# Fitting a Minibinder to the IST1 Homolog of Pneumocystis

Let us begin with a tryptophan. It was the only one in our binding site, and it sat in a greasy helical patch among methionine, leucine and phenylalanine. The target was the IST1 homolog from Pneumocystis, and the binder was a three-helix miniprotein of 65 residues. Every structure and binding outcome I describe was computed, and none was measured.

The target sequence: MSQDVLLNKLKIQIKLCINRLRLVQQKMAAVHKQQQKELVVLLEKNKIENAMIKAENIIREDIKRELLGILELYCDVLLSRCCFLKRGHCHEQIHQAVSTLIYSMPRCEIKEFNKMNEIFRLYFGKEFIQDSIENKHNIVDPKVVEKLRYDALNNDLVENYLQKIMHLYNIGQNDKLNTFNILDSAAFCNEGFEELKKSQDSNPTSTIHSLPVSDDSESHSKSSIYLHNCNKDTSNNISNMDQLWARFERLKQN

The starting binder: SDENDFPMDNIEVFLEQMPAALEDPAQRRNLIELISEFIEVYREDFSDDQLDLLESMRSMLRAAE

The two are predicted to dock like this:
């Protein structure tokens, strides 16, 4: 396979990975907001044991979402530095990105990485792939290694998170002291929000939740919500999409 | 089927994204570009039926705007 063909296949595979990473992150962010609302209800009902379990799951999912953001950045790095991709030695300018993506493949269950890593094997050989999977030379980004550890959560982290949620929503006794420091809570909800916090000691964008008024409007209209787009999609796009899926399933069986 | 499995995995990913792309012009444009590049780069790896399916998907996206 020529170098130009191999590079073009790698580039499109990286773009497919980026697209998948973005979509998963968006879905996880939406689920996170709903799970946090349910956690607040549990805390208001004084169901602390259930709240601890739900909080642990919320934290695990948020760590995973942050991990996926880091992997997306490494994919972007590879696209911008693709001139360093040559068979044989992995250039130092791309080494951490390549090894971090290889390390993550068996641990984060994103199937689009499988083909990308096969192409890395054609570039750098089996030994390089195995060294990266094992992080043998400590090249892999330490933040990624940490976020992929299964035993990372301890009760202190979960309790800290619960206290911050209780403070944010004025539940219990601790709510007024240290902080209307929304930074911690916002970090779980919106990754770009952290940049705003740095540039603004201005007003707490806890006010982001002042847009909860918009949540309010949405819940206020929920009895009349007819217009979930689902109905429109059902009338037109589902028929066409069903035909495409049927063709796909027929081809898959062959 | 080993070689056919790879193109089918990517086709499935595109199908999963189509409902959102049909409603959002930015996602639609992005998905059209991804499908087009995938076809161009991997054309020799597809069966004719796989290519026809990809072209139908792209045509549906283009018809939405």
């Amino acid at each position: 396979m020529s170098q130009d063909v191999l590079l073009n296949k790698l580039k499109i595979q990286i773009k497919l990975c980026i697209n998948r990473l973005r979509l998963v992150q968006q879905k996880m962010a939406a689920v996170h907001k709903q799970q946090q609302k349910e956690l607040v209800v549990l805390l208001e009902k004084n169901k602390i044991e259930n709240a601890m379990i739900k909080a642990e799951n919320i934290i695990r999912e948020d760590i995973k979402r942050e991990l996926l953001g880091i992997l997306e950045l490494y994919c972007d790095v590879l696209l911008s530095r693709c001139c360093f991709l040559k068979r044989g030695h992995c250039h130092e300018q791309i080494h951490q990105a390549v090894s971090t993506l290889i390390y993550s493949m068996p641990r984060c269950e994103i199937k689009e990485f499988n083909k990308m890593n096969e192409i890395f094997r054609l570039y750098f050989g089996k030994e390089f792939i195995q060294d990266s999977i094992e992080n043998k030379h400590n090249i892999v980004d330490p933040k990624v290694v940490e976020k992929l550890r299964y035993d990372a959560l301890n009760n202190d982290l979960v309790e800290n998170y619960l206290q911050k949620i209780m403070h944010l929503y004025n539940i219990g006794q601790n709510d007024k002291l240290n902080t209307f420091n929304i930074l911690d809570s916002a970090a779980f909800c919106n990754e770009g929000f952290e940049e705003l916090k740095k540039s603004q000691d201005s007003n707490p964008t806890s006010t982001i939740h002042s847009l909860p008024v918009s949540d309010d409007s949405e819940s206020h209209s929920k009895s009349s919500i007819y217009l979930h787009n689902c109905n429109k999609d059902t009338s037109n796009n589902i028929s066409n999409m069903d035909q495409l899926w049927a063709r796909f399933e027929r081809l898959k069986q062959n | 089927s080993d070689e056919n499995d790879f193109p089918m995995d990517n086709i499935e990913v595109f199908l999963e994204q189509m409902p959102a792309a049909l409603e959002d012009p930015a996602q639609r444009r992005n998905l059209i570009e991804l499908i087009s590049e995938f076809i161009e780069v991997y054309r020799e790896d597809f069966s004719d039926d796989q290519l026809d399916l990809l072209e139908s998907m792209r045509s549906m996206l283009r018809a939405a705007e």

That tryptophan was W245. Binder helices 1 and 3 lay against its patch, while helices 1 and 2 met the target's N-terminal helix, around I12 and L16. Helix 1 also reached the target's K111, E112 and K115. A script chose the replacements, and each candidate was compared with the best so far, which I will call the working design.

## Along the target's terminal helices

We start in binder helix 2, where L34->F likely made a looser binder than the starting design. Leucine had rested against the target's K15 and N19, and phenylalanine added L16. However, the binder's Q17 and N30 lost their hydrogen bonds to the target's N19, so the bulkier ring may have disturbed its polar neighbours.

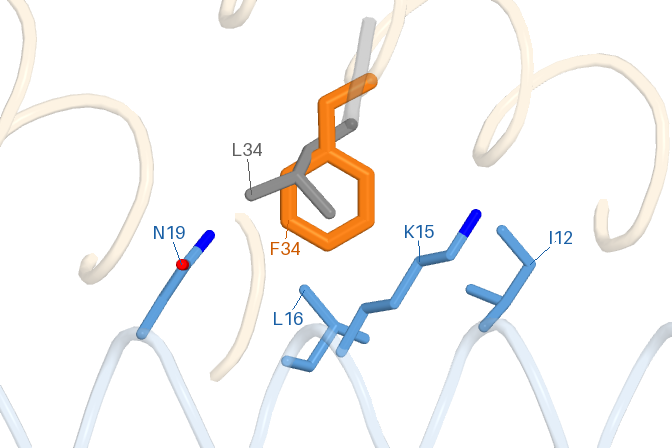
L34->F, with the old side chain gray, the new one orange, and target residues I12, K15, L16 and N19 blue. These views use one predicted model apiece and draw its polar contacts as dashes; a bond that most other predictions lack is treated as absent in the text.

In helix 1, F6->V did not appreciably alter predicted binding. Valine kept the target's K115 but no longer reached Q13, and the salt bridge from binder E16 to target R20 disappeared. Those contacts apparently counted for little, and F6 stayed.

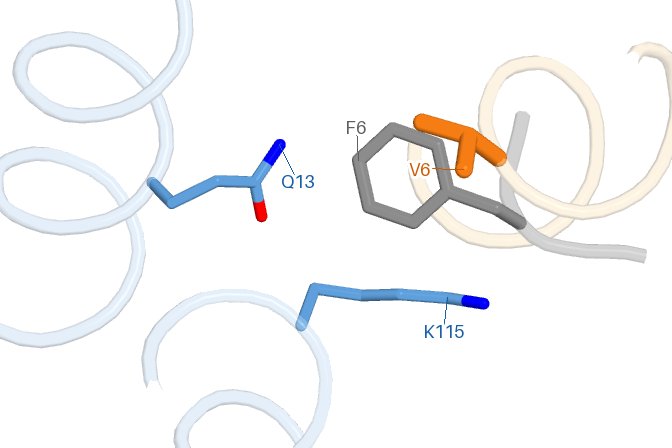
F6->V beside target residues Q13 and K115.

For the modelled complex, D52->E in helix 3 was about affinity-neutral. Aspartate had made a backbone hydrogen bond with the target's R247, which the longer glutamate only grazed. The binder's E16 again lost its salt bridge, and the working design was unchanged.

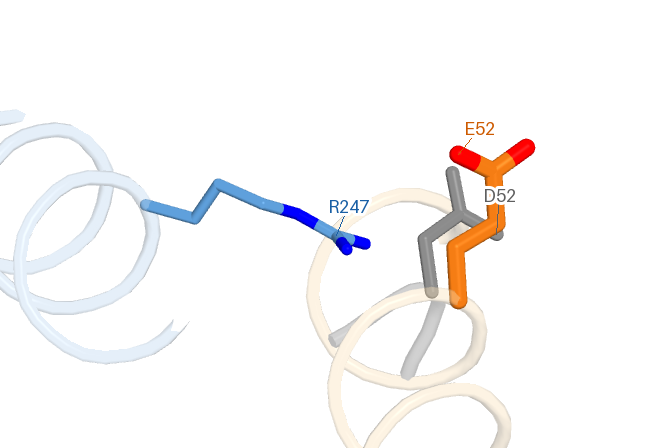
D52->E beside target residue R247.

## Around the target's K9

Next came E3->M, near the start of helix 1, and what we got was an improvement in predicted binding. Glutamate had found no lasting partner, whereas methionine settled against the target's M1, K9, I119 and L122. A long, flexible, nonpolar chain plausibly suited that largely hydrophobic surface. The binder's F6 also gained the target's E118 and I119. This candidate became the working design.

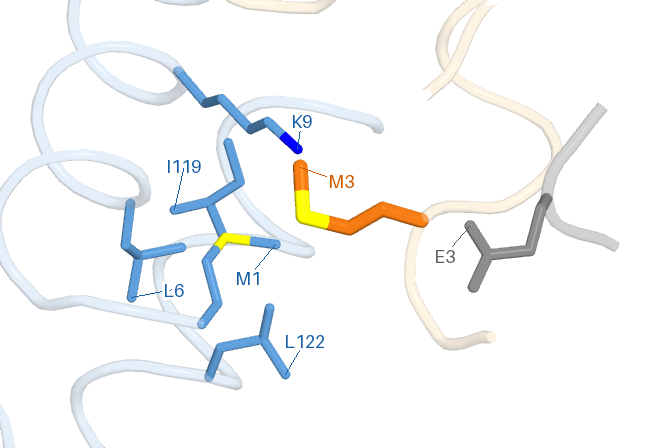
E3->M near target M1, L6, K9, I119 and L122, with the old binder laid onto the new pose.

What Y42->Q did to computed binding was weaken it. This helix 2 tyrosine had leaned on the target's K9 and I12 and hydrogen-bonded to Q13. Glutamine kept only K9. Although the binder's N10 picked up a bond to Q13, that seemingly could not make up for the ring.

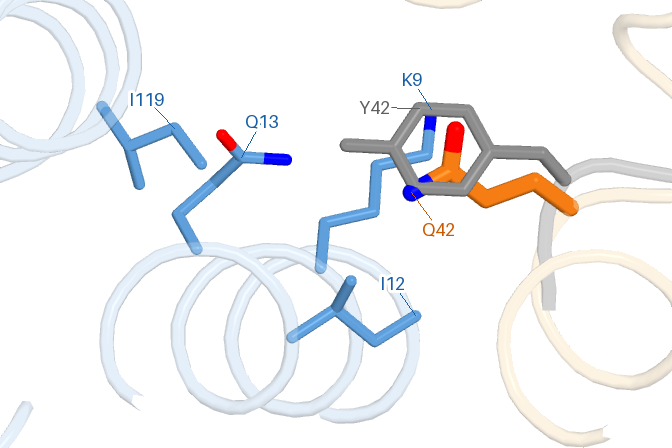
Y42->Q near target residues K9, I12, Q13 and I119.

## The rim of the interface

Carrying E23->Q, the binder was predicted to bind much like the working design. Neither side chain held a steady target contact from this end of helix 1, so removing the charge presumably had little to disturb. E23 stayed.

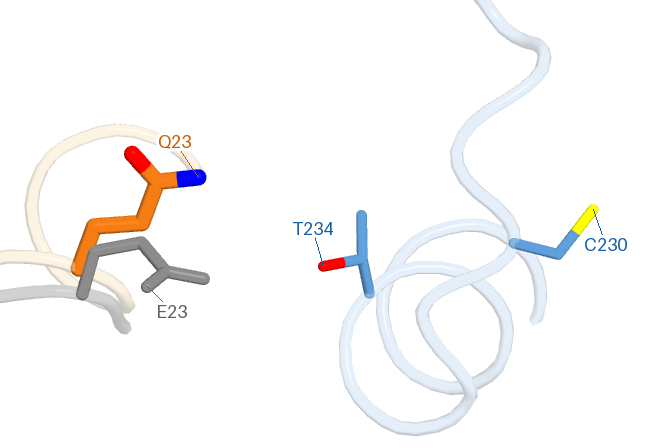
E23->Q with target residues C230 and T234.

Early in helix 2, Q27->E likely made the binder neither tighter nor looser. Glutamine had hydrogen-bonded to the target's Q26, while glutamate merely brushed L23 and Q26. That bond looked dispensable, but the replacement was not kept.

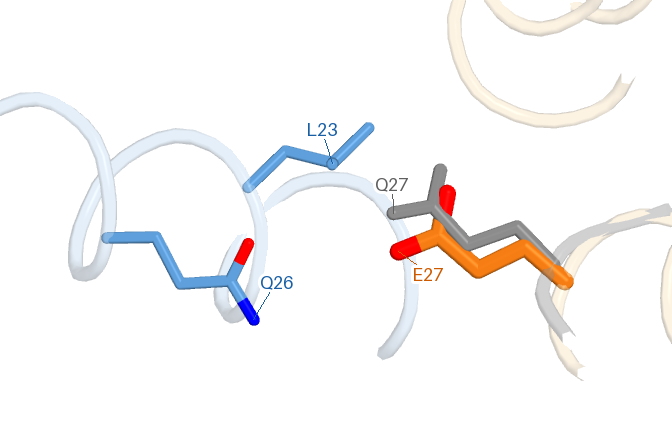
Q27->E beside target residues L23 and Q26.

## The nonpolar contacts of helix 1

In this binder, E12->D reduced predicted binding. Notice that the charge stayed the same. Glutamate had lain against the target's W245 and F248, but aspartate, a methylene shorter, reached only F248. The binder's M3 also lost the target's M1. I infer that glutamate's carbon stem was useful packing material.

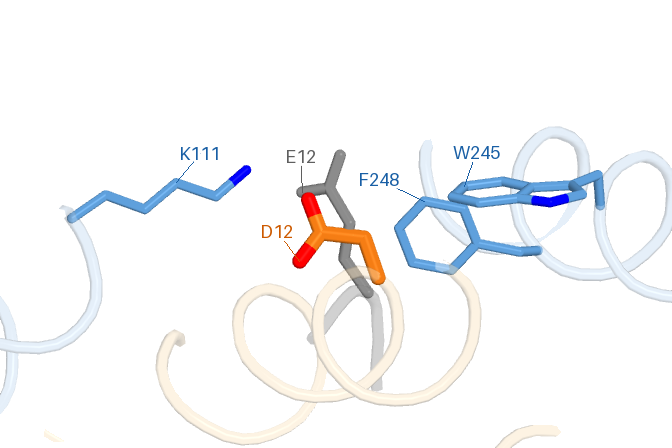
E12->D near target residues K111, W245 and F248.

M3->I was an affinity-reducing replacement in the model. Where methionine had spanned the target's M1, K9, I119 and L122, isoleucine just skimmed M1 and K9. Hydrophobicity alone was apparently insufficient. Taken with the original glutamate, this suggests that the position needed both reach and a nonpolar tip.

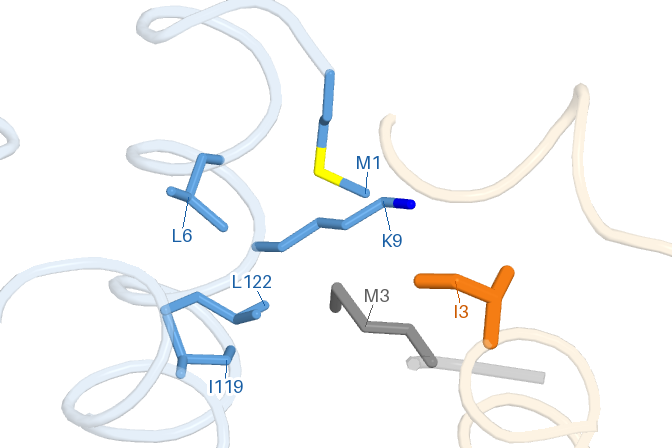
M3->I near target residues M1, L6, K9, I119 and L122.

With L15->M, what we got was a decline in computed binding. Leucine had nestled against the target's L244, W245 and F248. Methionine lost F248, while binder M18 came off target L244 and binder P19 off target M241. Here the branched shape probably fitted better, and L15 remained.

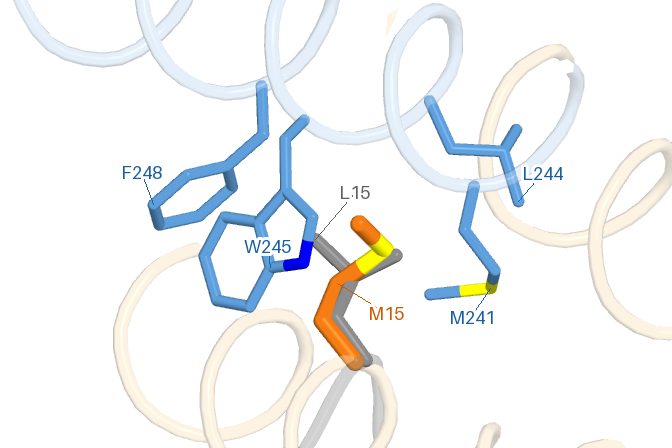
L15->M among target residues M241, L244, W245 and F248.

## The face of helix 2

What E37->Y did to predicted binding was strengthen it. Glutamate had touched the target's I12 and formed a salt bridge with K15. Tyrosine instead spread across K9, I12, Q13 and L16 and hydrogen-bonded to Q13. A broad ring with a polar tip seemed well matched to that mixed surface.

The whole pose shifted too, so the gain may not have been purely local. Binder F6 moved onto target K111 and E112, binder D9 met target R20, and binder M3 left the target's M1, K9 and I119. The working design now carried E3->M + E37->Y.

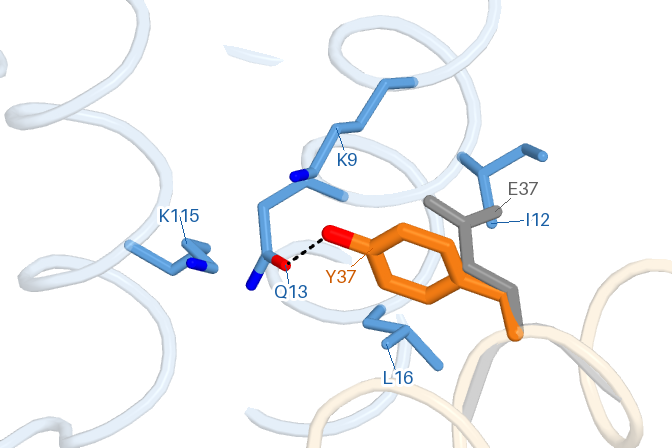
E37->Y near target K9, I12, Q13, L16 and K115, with the old binder laid onto the new pose.

Carrying Y42->N, the binder was predicted to bind far worse than this working design. Y42 had been hydrogen-bonding to the target's Q13 and resting on K111. Asparagine made only glancing contact with K9 and I12, and the pose moved, undoing the new contacts of binder F6 and D9. The tyrosine may have been holding that arrangement together.

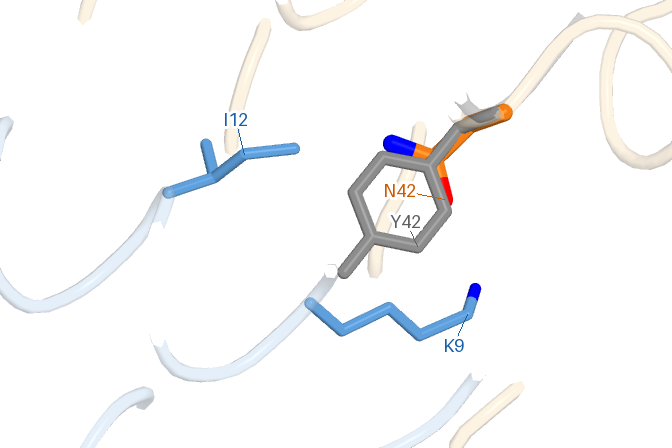
Y42->N near target K9 and I12, with the old binder laid onto the new pose.

## Beside the target's W245 and Q13

Back in helix 1, P19->Y likely made a much looser binder. Tyrosine kept proline's contact with the target's M241 and added a hydrogen bond to W245, so the local contacts did not explain the result. Farther off, binder D9 lost target R20, and binder E12 lost target L23 and its salt bridge with K27. Perhaps the large ring unsettled the helix.

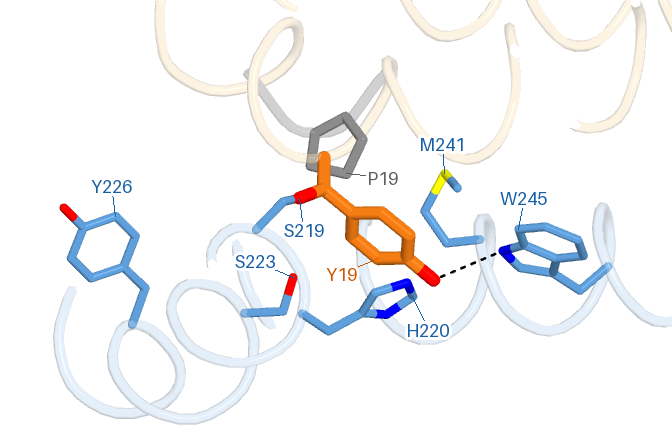
P19->Y near target residues including Y226, M241 and W245.

Tried on the current working design, Y42->Q sharply reduced modelled binding. Glutamine touched the target's K115 in place of Q13 and K111, and the binder's Y37 lost its packing on target K9 and Q13. That hinted that the two tyrosines supported each other.

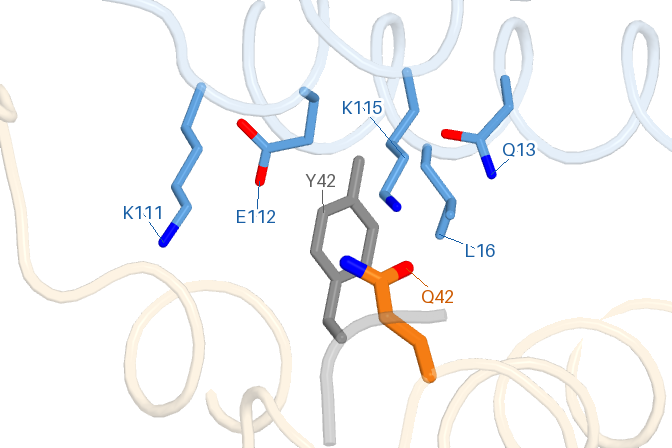
Y42->Q near target residues Q13, L16, K111, E112 and K115.

In the computed complex, E16->L was roughly affinity-neutral. Both side chains lay against the target's W245 from helix 1. Glutamate's stem may already have supplied what packing was available, and E16 stayed.

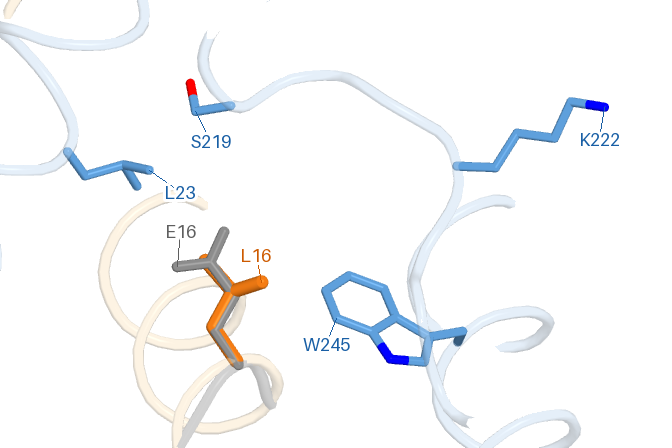
E16->L near target residues L23, S219, K222 and W245.

Introducing Y42->S gave us a steep decline in predicted binding. Serine lost the target's Q13 and K111 and scarcely reached I12. The pose shifted, taking binder F6 from target K111 and E112 to K9, K115 and I119. A hydroxyl was apparently of little use without the ring to position it.

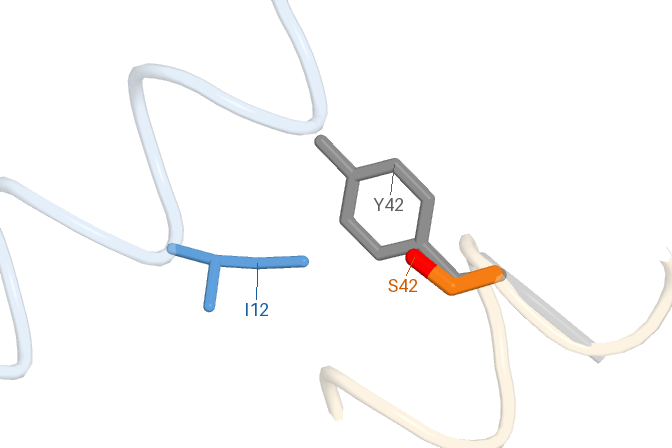
Y42->S near target I12, with the old binder laid onto the new pose.

## The flanks at target K111 and L251

What F6->L did to expected binding was leave it about as it was. Leucine kept the ring's contacts with the target's K111 and E112, although binder Y42 and D45 lost their hold on K111. As with valine earlier, an aromatic ring seemed optional here. The working design kept F6.

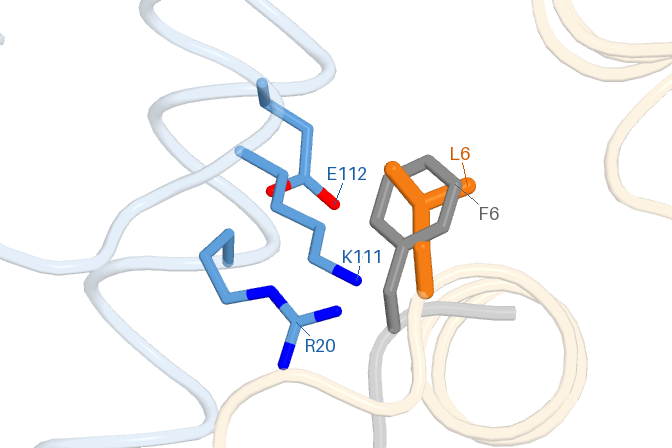
F6->L near target residues R20, K111 and E112.

Carrying Q50->V in helix 3, the binder was modelled to bind like the working design. Either residue only brushed the target's L251. Contacts gained elsewhere, such as binder M18 on target L244, brought no clear benefit, and Q50 stayed.

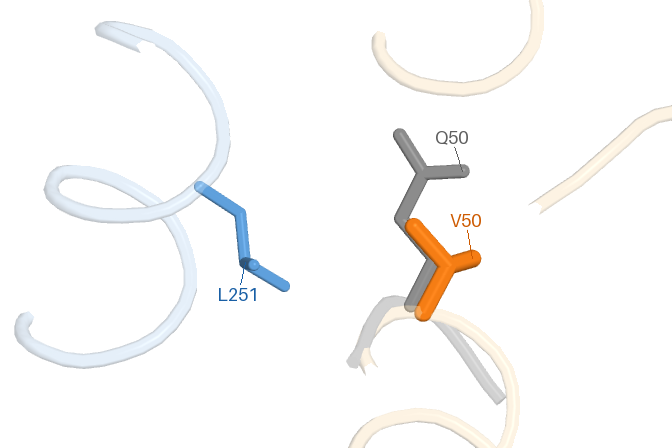
Q50->V beside target residue L251.

## The interface as a whole

The best design overall was E3->M + E37->Y. It was predicted to bind far better than the start, with a confidently modelled interface.

The final binder: SDMNDFPMDNIEVFLEQMPAALEDPAQRRNLIELISYFIEVYREDFSDDQLDLLESMRSMLRAAE

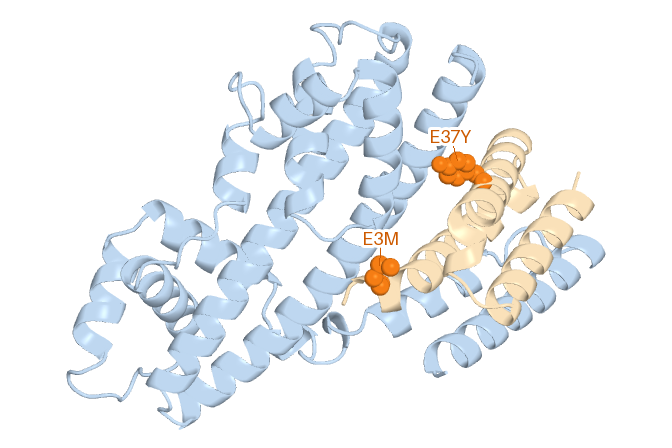
The final complex, with the target pale blue, the binder pale orange, and the side chains from E3->M + E37->Y as orange spheres.

So what did this target want? Around its Q13, the predictions favored tyrosines at binder positions 37 and 42, each combining packing with a hydrogen bond. Every smaller polar residue tried at 42 fared worse. Against the target's W245 and F248, they favored leucine at binder position 15 and the full length of glutamate at 12.

Methionine was favored at binder position 3 in the earlier pose, but it had no steady contact in the final one, so its remaining value was uncertain. Binder positions 6, 16, 23, 27, 50 and 52 tolerated the replacements tried without clear gain.

The predictions argued against aromatic bulk at binder positions 19 and 34, where local gains came with losses elsewhere. They favored keeping proline and leucine there, and placing the large rings on the face of helix 2 that met the target's Q13.